# Nanobody mutations against a Streptomyces Knr4/Smi1-like domain-containing protein

Target sequence, possibly one domain of the protein: MNDHLMGDEAAAQVWAAWARIETWMAAHAPGSLATVRPAATEKQITAAETELGVRLPPALRAWYLLHDGSVGTRTDDFQDTTDGSLVTNPEWRKTAWLPPCYAWYQLDRMVTKWQVRTTPEGGGHDRAHLPLAVTAGDTWSGLFMDADPERATFGRMAAWSIGALDHVGTSAFTLPQWLEEIASALEEGRCLRDANGADMPDLWPHLDEEDGALAWGDPEVMEEEDWTVHRGSR

Starting nanobody binder, numbered sequentially: QVQLQESGGGLVQAGGSLRLSCTTSGFTSGFDYMSWFRQAPGEEREFVGRIFVPVGYTRYADSVKGRFTISRDNAKNTFYLQMNSLKTEDTAVYYCAARSLFDPDGYWGQGTQVTVSS

A model of the two together, with the target as the first chain:
Amino acid sequence: MNDHLMGDEAAAQVWAAWARIETWMAAHAPGSLATVRPAATEKQITAAETELGVRLPPALRAWYLLHDGSVGTRTDDFQDTTDGSLVTNPEWRKTAWLPPCYAWYQLDRMVTKWQVRTTPEGGGHDRAHLPLAVTAGDTWSGLFMDADPERATFGRMAAWSIGALDHVGTSAFTLPQWLEEIASALEEGRCLRDANGADMPDLWPHLDEEDGALAWGDPEVMEEEDWTVHRGSR
Amino acid sequence: QVQLQESGGGLVQAGGSLRLSCTTSGFTSGFDYMSWFRQAPGEEREFVGRIFVPVGYTRYADSVKGRFTISRDNAKNTFYLQMNSLKTEDTAVYYCAARSLFDPDGYWGQGTQVTVSS
Repeated sequence: MNDHLMGDEAAAQVWAAWARIETWMAAHAPGSLATVRPAATEKQITAAETELGVRLPPALRAWYLLHDGSVGTRTDDFQDTTDGSLVTNPEWRKTAWLPPCYAWYQLDRMVTKWQVRTTPEGGGHDRAHLPLAVTAGDTWSGLFMDADPERATFGRMAAWSIGALDHVGTSAFTLPQWLEEIASALEEGRCLRDANGADMPDLWPHLDEEDGALAWGDPEVMEEEDWTVHRGSR
Repeated sequence: QVQLQESGGGLVQAGGSLRLSCTTSGFTSGFDYMSWFRQAPGEEREFVGRIFVPVGYTRYADSVKGRFTISRDNAKNTFYLQMNSLKTEDTAVYYCAARSLFDPDGYWGQGTQVTVSS
């Protein structure tokens, strides 16, 4: 009973925040918006949950019911180049629009990454930690969510990397909080704020008009790389 | 949790070069930014430079721009600070630090001493 009511509230919050993001991206970053996939079906979500052995938290489930991640999140899109550069996907400029530089995994890729991470060879990571996004420049890091409903950190997110111990703070963003902060930063044309409300001046929204792309970064760095900072008027 | 360790410090004459290393002890980085800071005796800690880890973009303090370069070796999970044309005012303990959007307090190394003699 109570979990269903929490699920409806979380779903409503995700949908409201995503509608704001989608509206903004349609106007300012249509190339990046075009990378999101069609909605996952209930059957696809149930199949993923069967493979994972855990239920998706209600907020994450609600988000996948809007879109089944983004294109260009295949593992091979993010392998190192032969010269050892950090960027393995030259099209990352459109696909890594989630701050700081994440591409949203489609469900089957999330499950595949989870299978790798939870083996002893992949680091023996917690089976309840769902890797929902991957860093555009490599496949060694990304964003995960704690899916264990018995934990104080249920539904909270943190960065992961291959070989690192995962840590989720009890004050870390939930998915609705994260999407709401993204939406607000885009609409206001300001840097992101962390989960405690402090400005992160290294994470401003930037646009590439040629590709219709959105990325996040430090204006002094990004503008040398031909991005245009998006700053709001007052 | 994640452990950062600096190495490569030492004594060098002005005009010389050093290469510092920052290794994530047994782990790959989950960081958005990897930064170098320095602190001279009796001074506040000073930003030196940082790398935006996913795509390799860098930013430097004006005092070191053009002389210092940050890079990453993916195969070794190691970040470097190449310091060229060193000046006596570069004398300090150098720290690497990492942080992400989801853990803004971040992680710090213990520091490595760089001494530039005239």

All structures and binding outcomes here are computed predictions, not laboratory measurements.

## Trial 1: Tyr57→Arg/Phe102→Ile

Problem: Binder Tyr57 in CDR2 contacts target Trp92, Val221, Met222, Glu225 and Trp227. Binder Phe102 in CDR3 occupies a hydrophobic target patch including Leu143, Met157, Phe173 and Trp178. Does Tyr57→Arg/Phe102→Ile disrupt association?

Solution: No, predicted association improves, and both mutations are kept. Arg57 forms a salt bridge with target Glu225, while Ile102 stays on the patch and gains a backbone hydrogen bond with target Phe173. Either mutation could explain the gain.

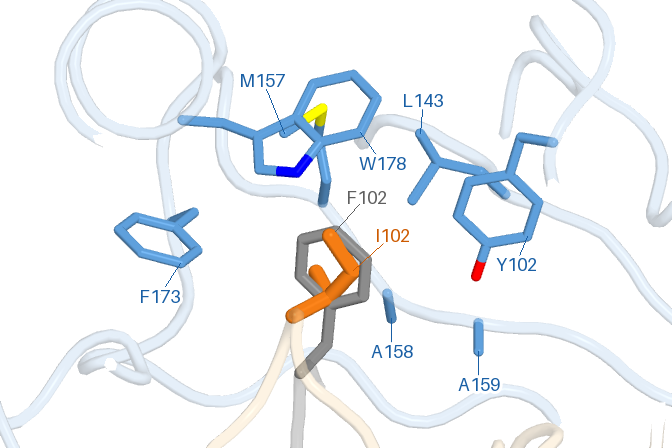
Phe102→Ile, with the old side chain gray, the new one orange, and target residues including Leu143, Phe173 and Trp178 blue. Throughout, dashed lines are the polar contacts of just the one model drawn; the text counts only contacts that most of the models share.

## Trial 2: Gly30→Ile

Problem: Binder Gly30 in CDR1 shares a backbone hydrogen bond with target Ala159. Is Gly30→Ile a gain or a loss for binding?

Solution: A predicted loss. Isoleucine rests against Ala159, but the hydrogen bond disappears, perhaps because a side chain holds the backbones apart.

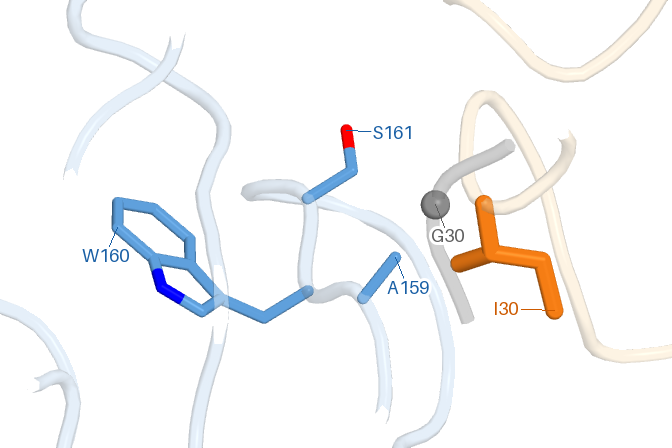
Gly30→Ile with target Ala159, Trp160 and Ser161.

## Trial 3: Tyr33→Pro

Problem: Binder Tyr33 in CDR1 touches target Asp202 and Leu203, hydrogen-bonding to the Asp202 backbone. Where does Tyr33→Pro stand relative to the best design so far?

Solution: Far behind in predicted binding, with no reliable placement on the target. Proline removes the aromatic ring and may distort the loop.

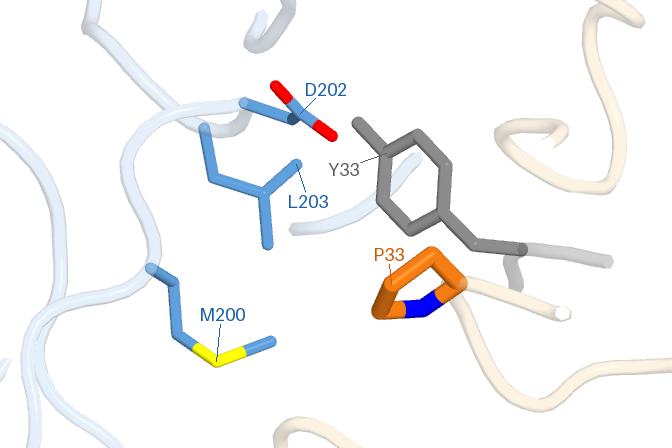
Tyr33→Pro with target Met200, Asp202 and Leu203.

## Trial 4: Phe52→Tyr

Problem: Binder Phe52 in CDR2 lies against target Pro100 and Cys101. Would Phe52→Tyr be preferred for engaging the target?

Solution: No, the best design so far is predicted to bind far better. The variant's contacts are uncertain, but this largely nonpolar spot may not accommodate an added hydroxyl.

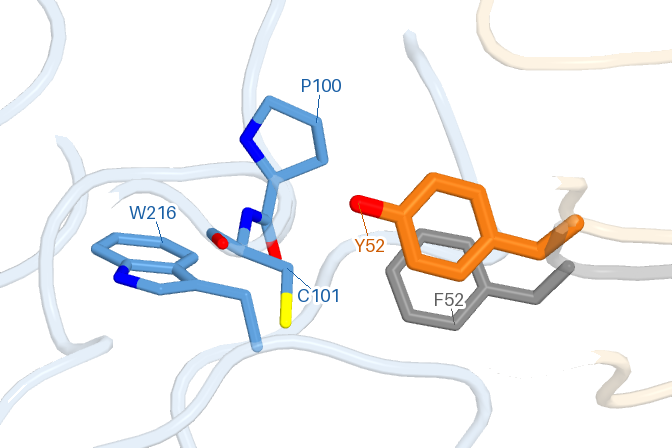
Phe52→Tyr with target Pro100, Cys101 and Trp216.

## Trial 5: Gly30→Leu

Problem: Binder Gly30 holds CDR1 to the backbone of target Ala159. Does Gly30→Leu disrupt association?

Solution: Yes, modelled association weakens. Leucine contacts target Ala159 and Trp160, the backbone bond is lost, and the binder shifts. Extra packing apparently cannot replace glycine's close approach.

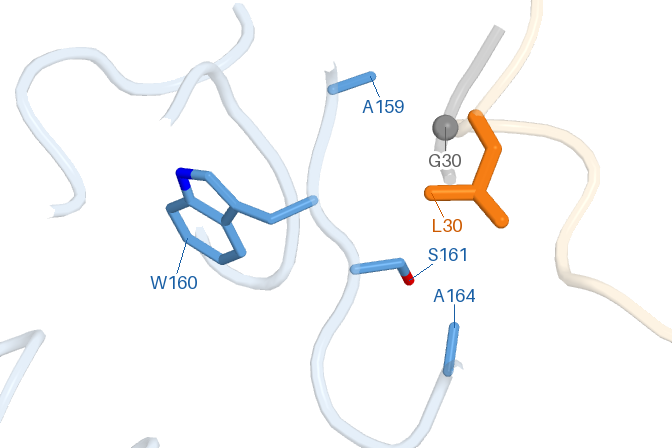
Gly30→Leu with target Ala159, Trp160, Ser161 and Ala164.

## Trial 6: Asp32→Ala/Ile102→Leu

Problem: Binder Asp32 in CDR1 touches target Pro100, and binder Ile102 meets target Leu143, Met157 and Trp178. Is Asp32→Ala/Ile102→Leu a gain or a loss?

Solution: A large predicted loss, leaving no trustworthy model of the complex. The missing carboxylate, the altered branching or both could be responsible.

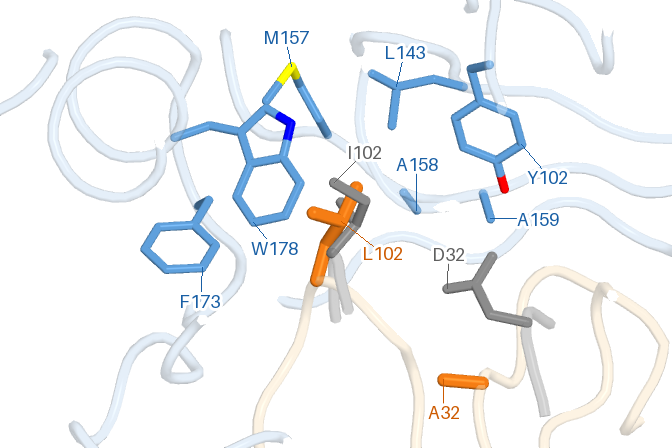
Asp32→Ala/Ile102→Leu with target Leu143, Met157, Phe173 and Trp178.

## Trial 7: Gly30→Ser

Problem: Gly30→Ser adds only a small side chain where the binder's CDR1 hydrogen-bonds to target Ala159. Where does it stand against the best design so far?

Solution: Behind in computed binding. Serine only grazes Ala159 and loses the backbone bond, as isoleucine and leucine do. Even a small side chain seems too much here.

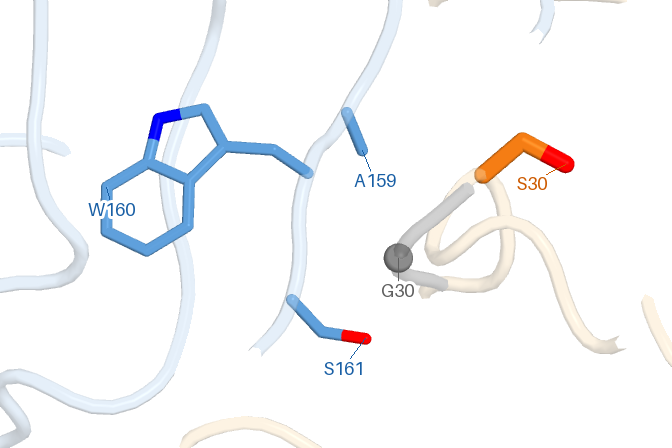
Gly30→Ser with target Ala159, Trp160 and Ser161.

## Trial 8: Arg59→Tyr

Problem: Binder Arg59 in CDR2 forms salt bridges with target Asp218 and Glu220. Would Arg59→Tyr be preferred?

Solution: No, the best design so far is expected to bind better. The variant's placement is unresolved, but neutral tyrosine presumably suits this acidic patch less than arginine does.

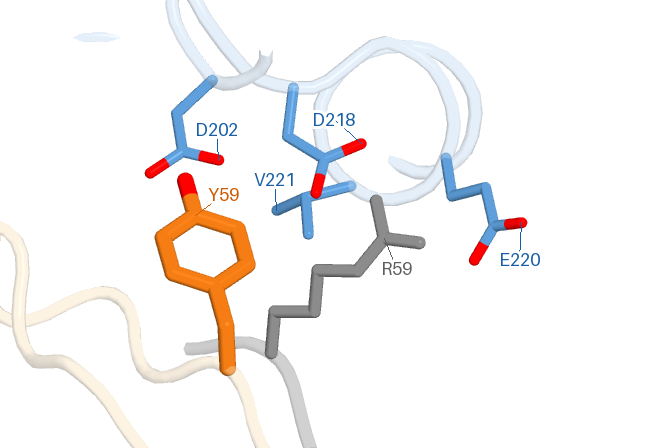
Arg59→Tyr with target Asp202, Asp218, Glu220 and Val221.

## Trial 9: Tyr33→Ile/Pro104→Thr

Problem: Binder Tyr33 contacts target Asp202 and Leu203, while binder Pro104 in CDR3 meets target Ser171 and the Asp194–Asn196 loop. Does Tyr33→Ile/Pro104→Thr disrupt association?

Solution: Yes, predicted association suffers greatly, and no dependable arrangement emerges. Lost aromatic packing or a more flexible CDR3 could be the cause.

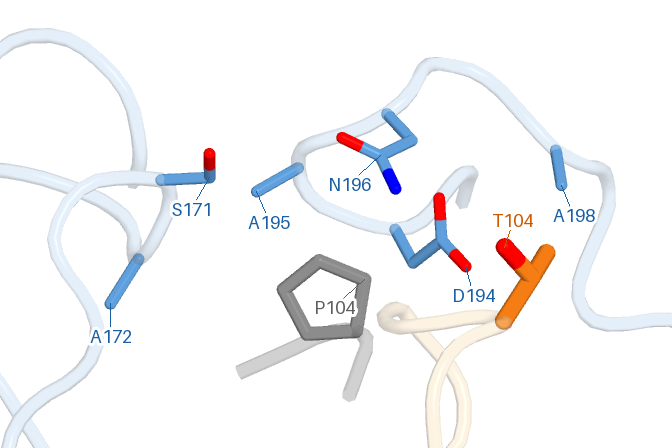
Pro104→Thr, overlaid on the earlier design's pose, with target Ser171, Asp194, Ala195 and Asn196.

## Trial 10: Phe27→Ile/Pro104→Leu

Problem: Binder Phe27 in CDR1 leans on target Leu165, and binder Pro104 on the target's Asp194–Asn196 loop. Is Phe27→Ile/Pro104→Leu a gain or a loss?

Solution: A large computed loss, without reliable contacts to explain it. Both variants lacking Pro104 fare badly, hinting that its rigidity matters, but neither isolates it.

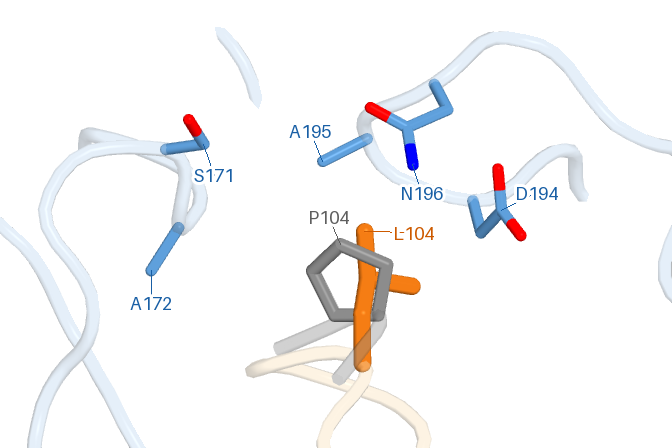
Pro104→Leu with target Ser171, Asp194, Ala195 and Asn196.

## Trial 11: Asp32→Lys/Arg50→Phe

Problem: Binder Asp32 touches target Pro100, and binder Arg50 in CDR2 forms a salt bridge with target Asp202. Where does Asp32→Lys/Arg50→Phe stand?

Solution: Far behind the best design so far in predicted binding, with its position uncertain. One mutation reverses a charge and the other removes a salt-bridge partner, so either could be costly.

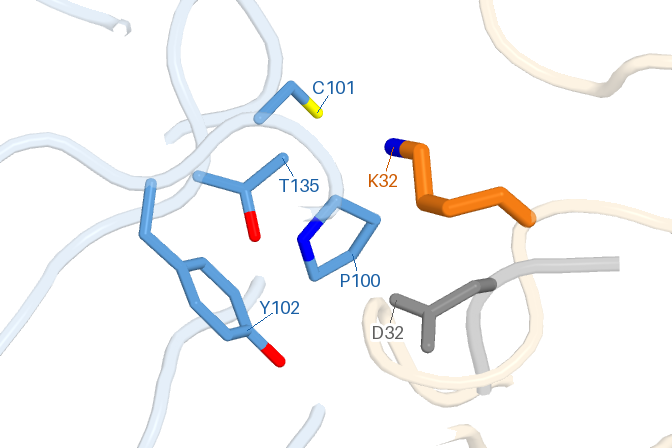
Asp32→Lys with target Pro100, Cys101, Tyr102 and Thr135.

## Trial 12: Asp32→Leu

Problem: Binder Asp32, beside target Pro100, now changes alone. Would Asp32→Leu be preferred?

Solution: No, the best design so far is predicted to bind far better, and the variant cannot be placed reliably. Leucine is roughly aspartate's shape, so the position probably needs polarity or negative charge, although the Pro100 contact does not explain why.

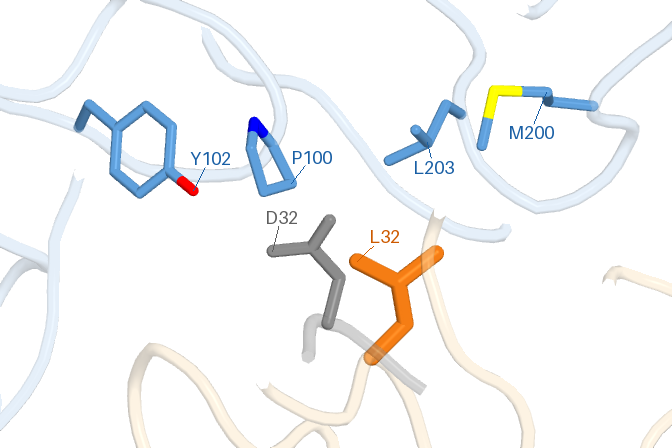
Asp32→Leu with target Pro100, Tyr102, Met200 and Leu203.

## Trial 13: Asp103→Ser

Problem: Binder Asp103 in CDR3 hydrogen-bonds to the backbone of target Gly169 and contacts target Ala172. Does Asp103→Ser disrupt association?

Solution: No, predicted association improves, and the mutation is kept. Serine merely brushes Ala172, and binder Pro104 loses contact with target Asp194, so the contacts do not explain the gain. Shedding a negative charge near an acidic target may help.

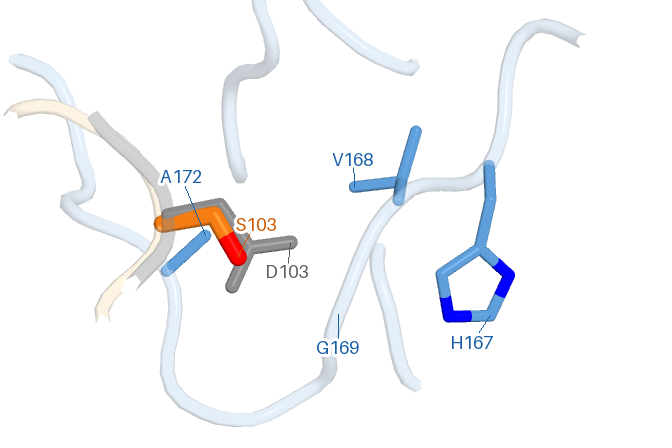
Asp103→Ser with target His167, Val168, Gly169 and Ala172.

## Trial 14: Tyr33→Trp

Problem: Binder Tyr33 now lies against target Met200, Asp202 and Leu203, still hydrogen-bonded to the Asp202 backbone. Is Tyr33→Trp a gain or a loss?

Solution: A predicted gain, and it is carried forward. Tryptophan touches the same residues without the hydrogen bond, while the backbone of binder Phe31 gains one to target Ser161. Given the losses with proline and, less conclusively, isoleucine, a broad aromatic surface seems to matter more than the hydroxyl.

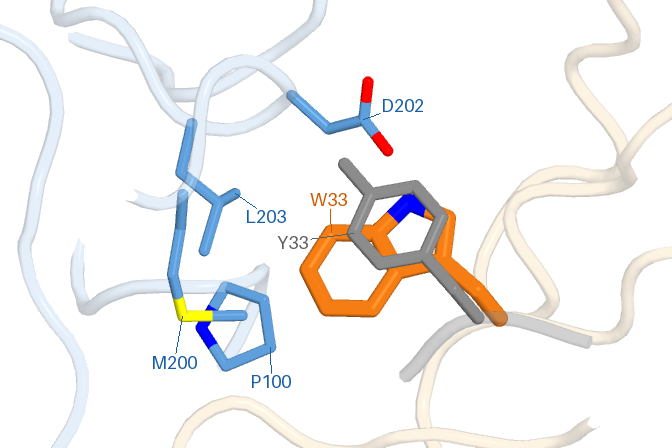
Tyr33→Trp with target Pro100, Met200, Asp202 and Leu203.

## Trial 15: Leu101→Val

Problem: Binder Leu101 in CDR3 nestles among target Pro99, Pro100, Phe173, Met200 and Leu203. Where does Leu101→Val stand against the best design so far?

Solution: Behind in modelled binding. Valine picks up target Trp178 but loses Pro99 and Phe173, suggesting that the shorter side chain fills this pocket less well.

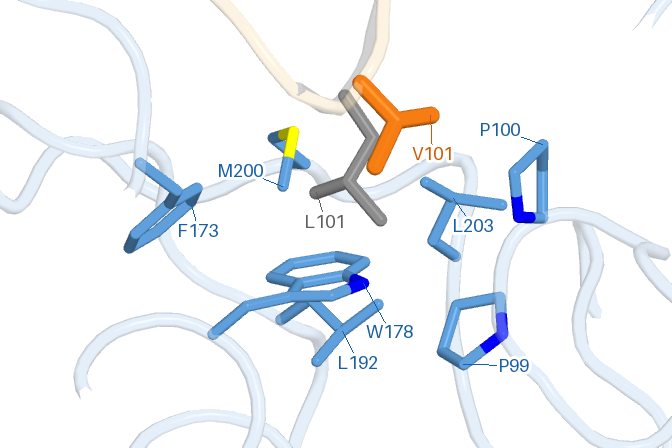
Leu101→Val with target Pro99, Pro100, Phe173, Trp178 and Leu203.

## Trial 16: Asp32→Val/Arg99→Leu

Problem: Binder Asp32 contacts target Pro100, and binder Arg99 in CDR3 contacts target Met200. Would Asp32→Val/Arg99→Leu be preferred?

Solution: No, the best design so far is expected to bind far better, and the variant's geometry is uncertain. The loss fits every other Asp32 replacement, though Arg99→Leu may contribute.

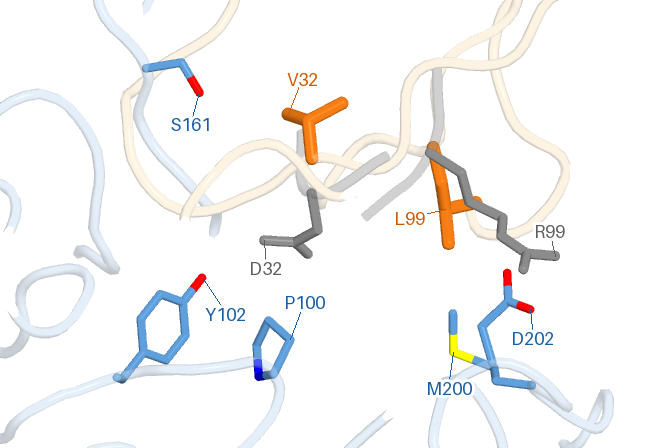
Asp32→Val/Arg99→Leu, overlaid on the earlier design's pose, with target Pro100, Met200 and Asp202.

## Trial 17: Ile102→Met

Problem: Binder Ile102 touches target Tyr102, Leu143, Met157, Ala158 and Trp178, and shares a backbone hydrogen bond with target Phe173. Does Ile102→Met disrupt association?

Solution: Yes, computed association weakens. Methionine reaches target Ala159 but loses target Tyr102, Met157 and the backbone bond, while binder Pro104 also loses contacts. Branched isoleucine may seat CDR3 better than flexible methionine.

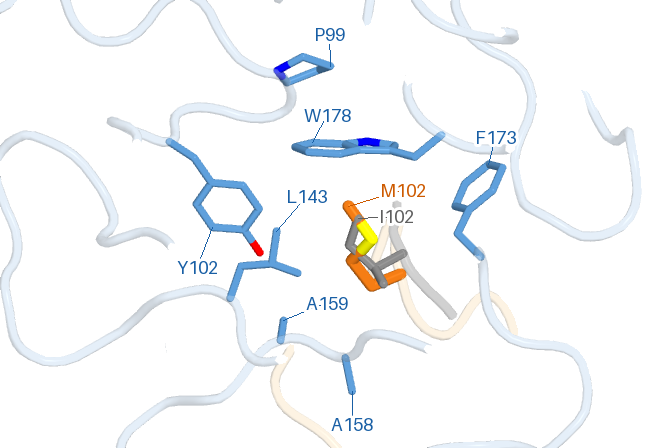
Ile102→Met with target Tyr102, Leu143, Ala159, Phe173 and Trp178.

## The final design: Tyr33→Trp/Tyr57→Arg/Phe102→Ile/Asp103→Ser

The best design overall comes from trial 14. It is predicted to bind far better than the starting nanobody, with moderate confidence in its modelled interface.

Final sequence: QVQLQESGGGLVQAGGSLRLSCTTSGFTSGFDWMSWFRQAPGEEREFVGRIFVPVGRTRYADSVKGRFTISRDNAKNTFYLQMNSLKTEDTAVYYCAARSLISPDGYWGQGTQVTVSS

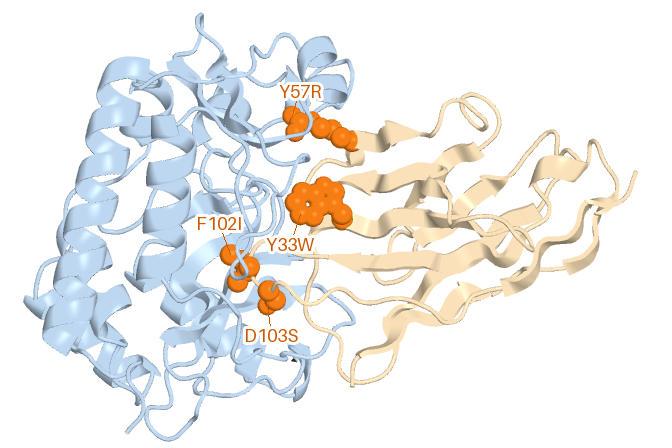
The whole final complex, with the target pale blue, the binder pale orange, and side chains that differ from the start as orange spheres.

## What this target wants from a binder

In the binder's CDR3, the predictions favor branched hydrophobic Leu101 and Ile102 against the target's nonpolar surface around Phe173, followed by small, neutral Ser103. In CDR1, they favor Gly30 for backbone pairing, acidic Asp32, and a large aromatic Trp33 against target Met200 and Leu203.

In the binder's CDR2, they favor nonpolar Phe52 against target Pro100 and Cys101, and positive Arg59 facing target Asp218 and Glu220. Binder Arg50 and Arg57 also pair with target acids, but their support, like that for binder Pro104, comes only from paired mutations.

The predictions argue against giving the binder a side chain at position 30, a hydrophobic residue at 32, proline at 33 or tyrosine at 52 or 59. They also disfavor shortening Leu101 to valine or exchanging Ile102 for methionine.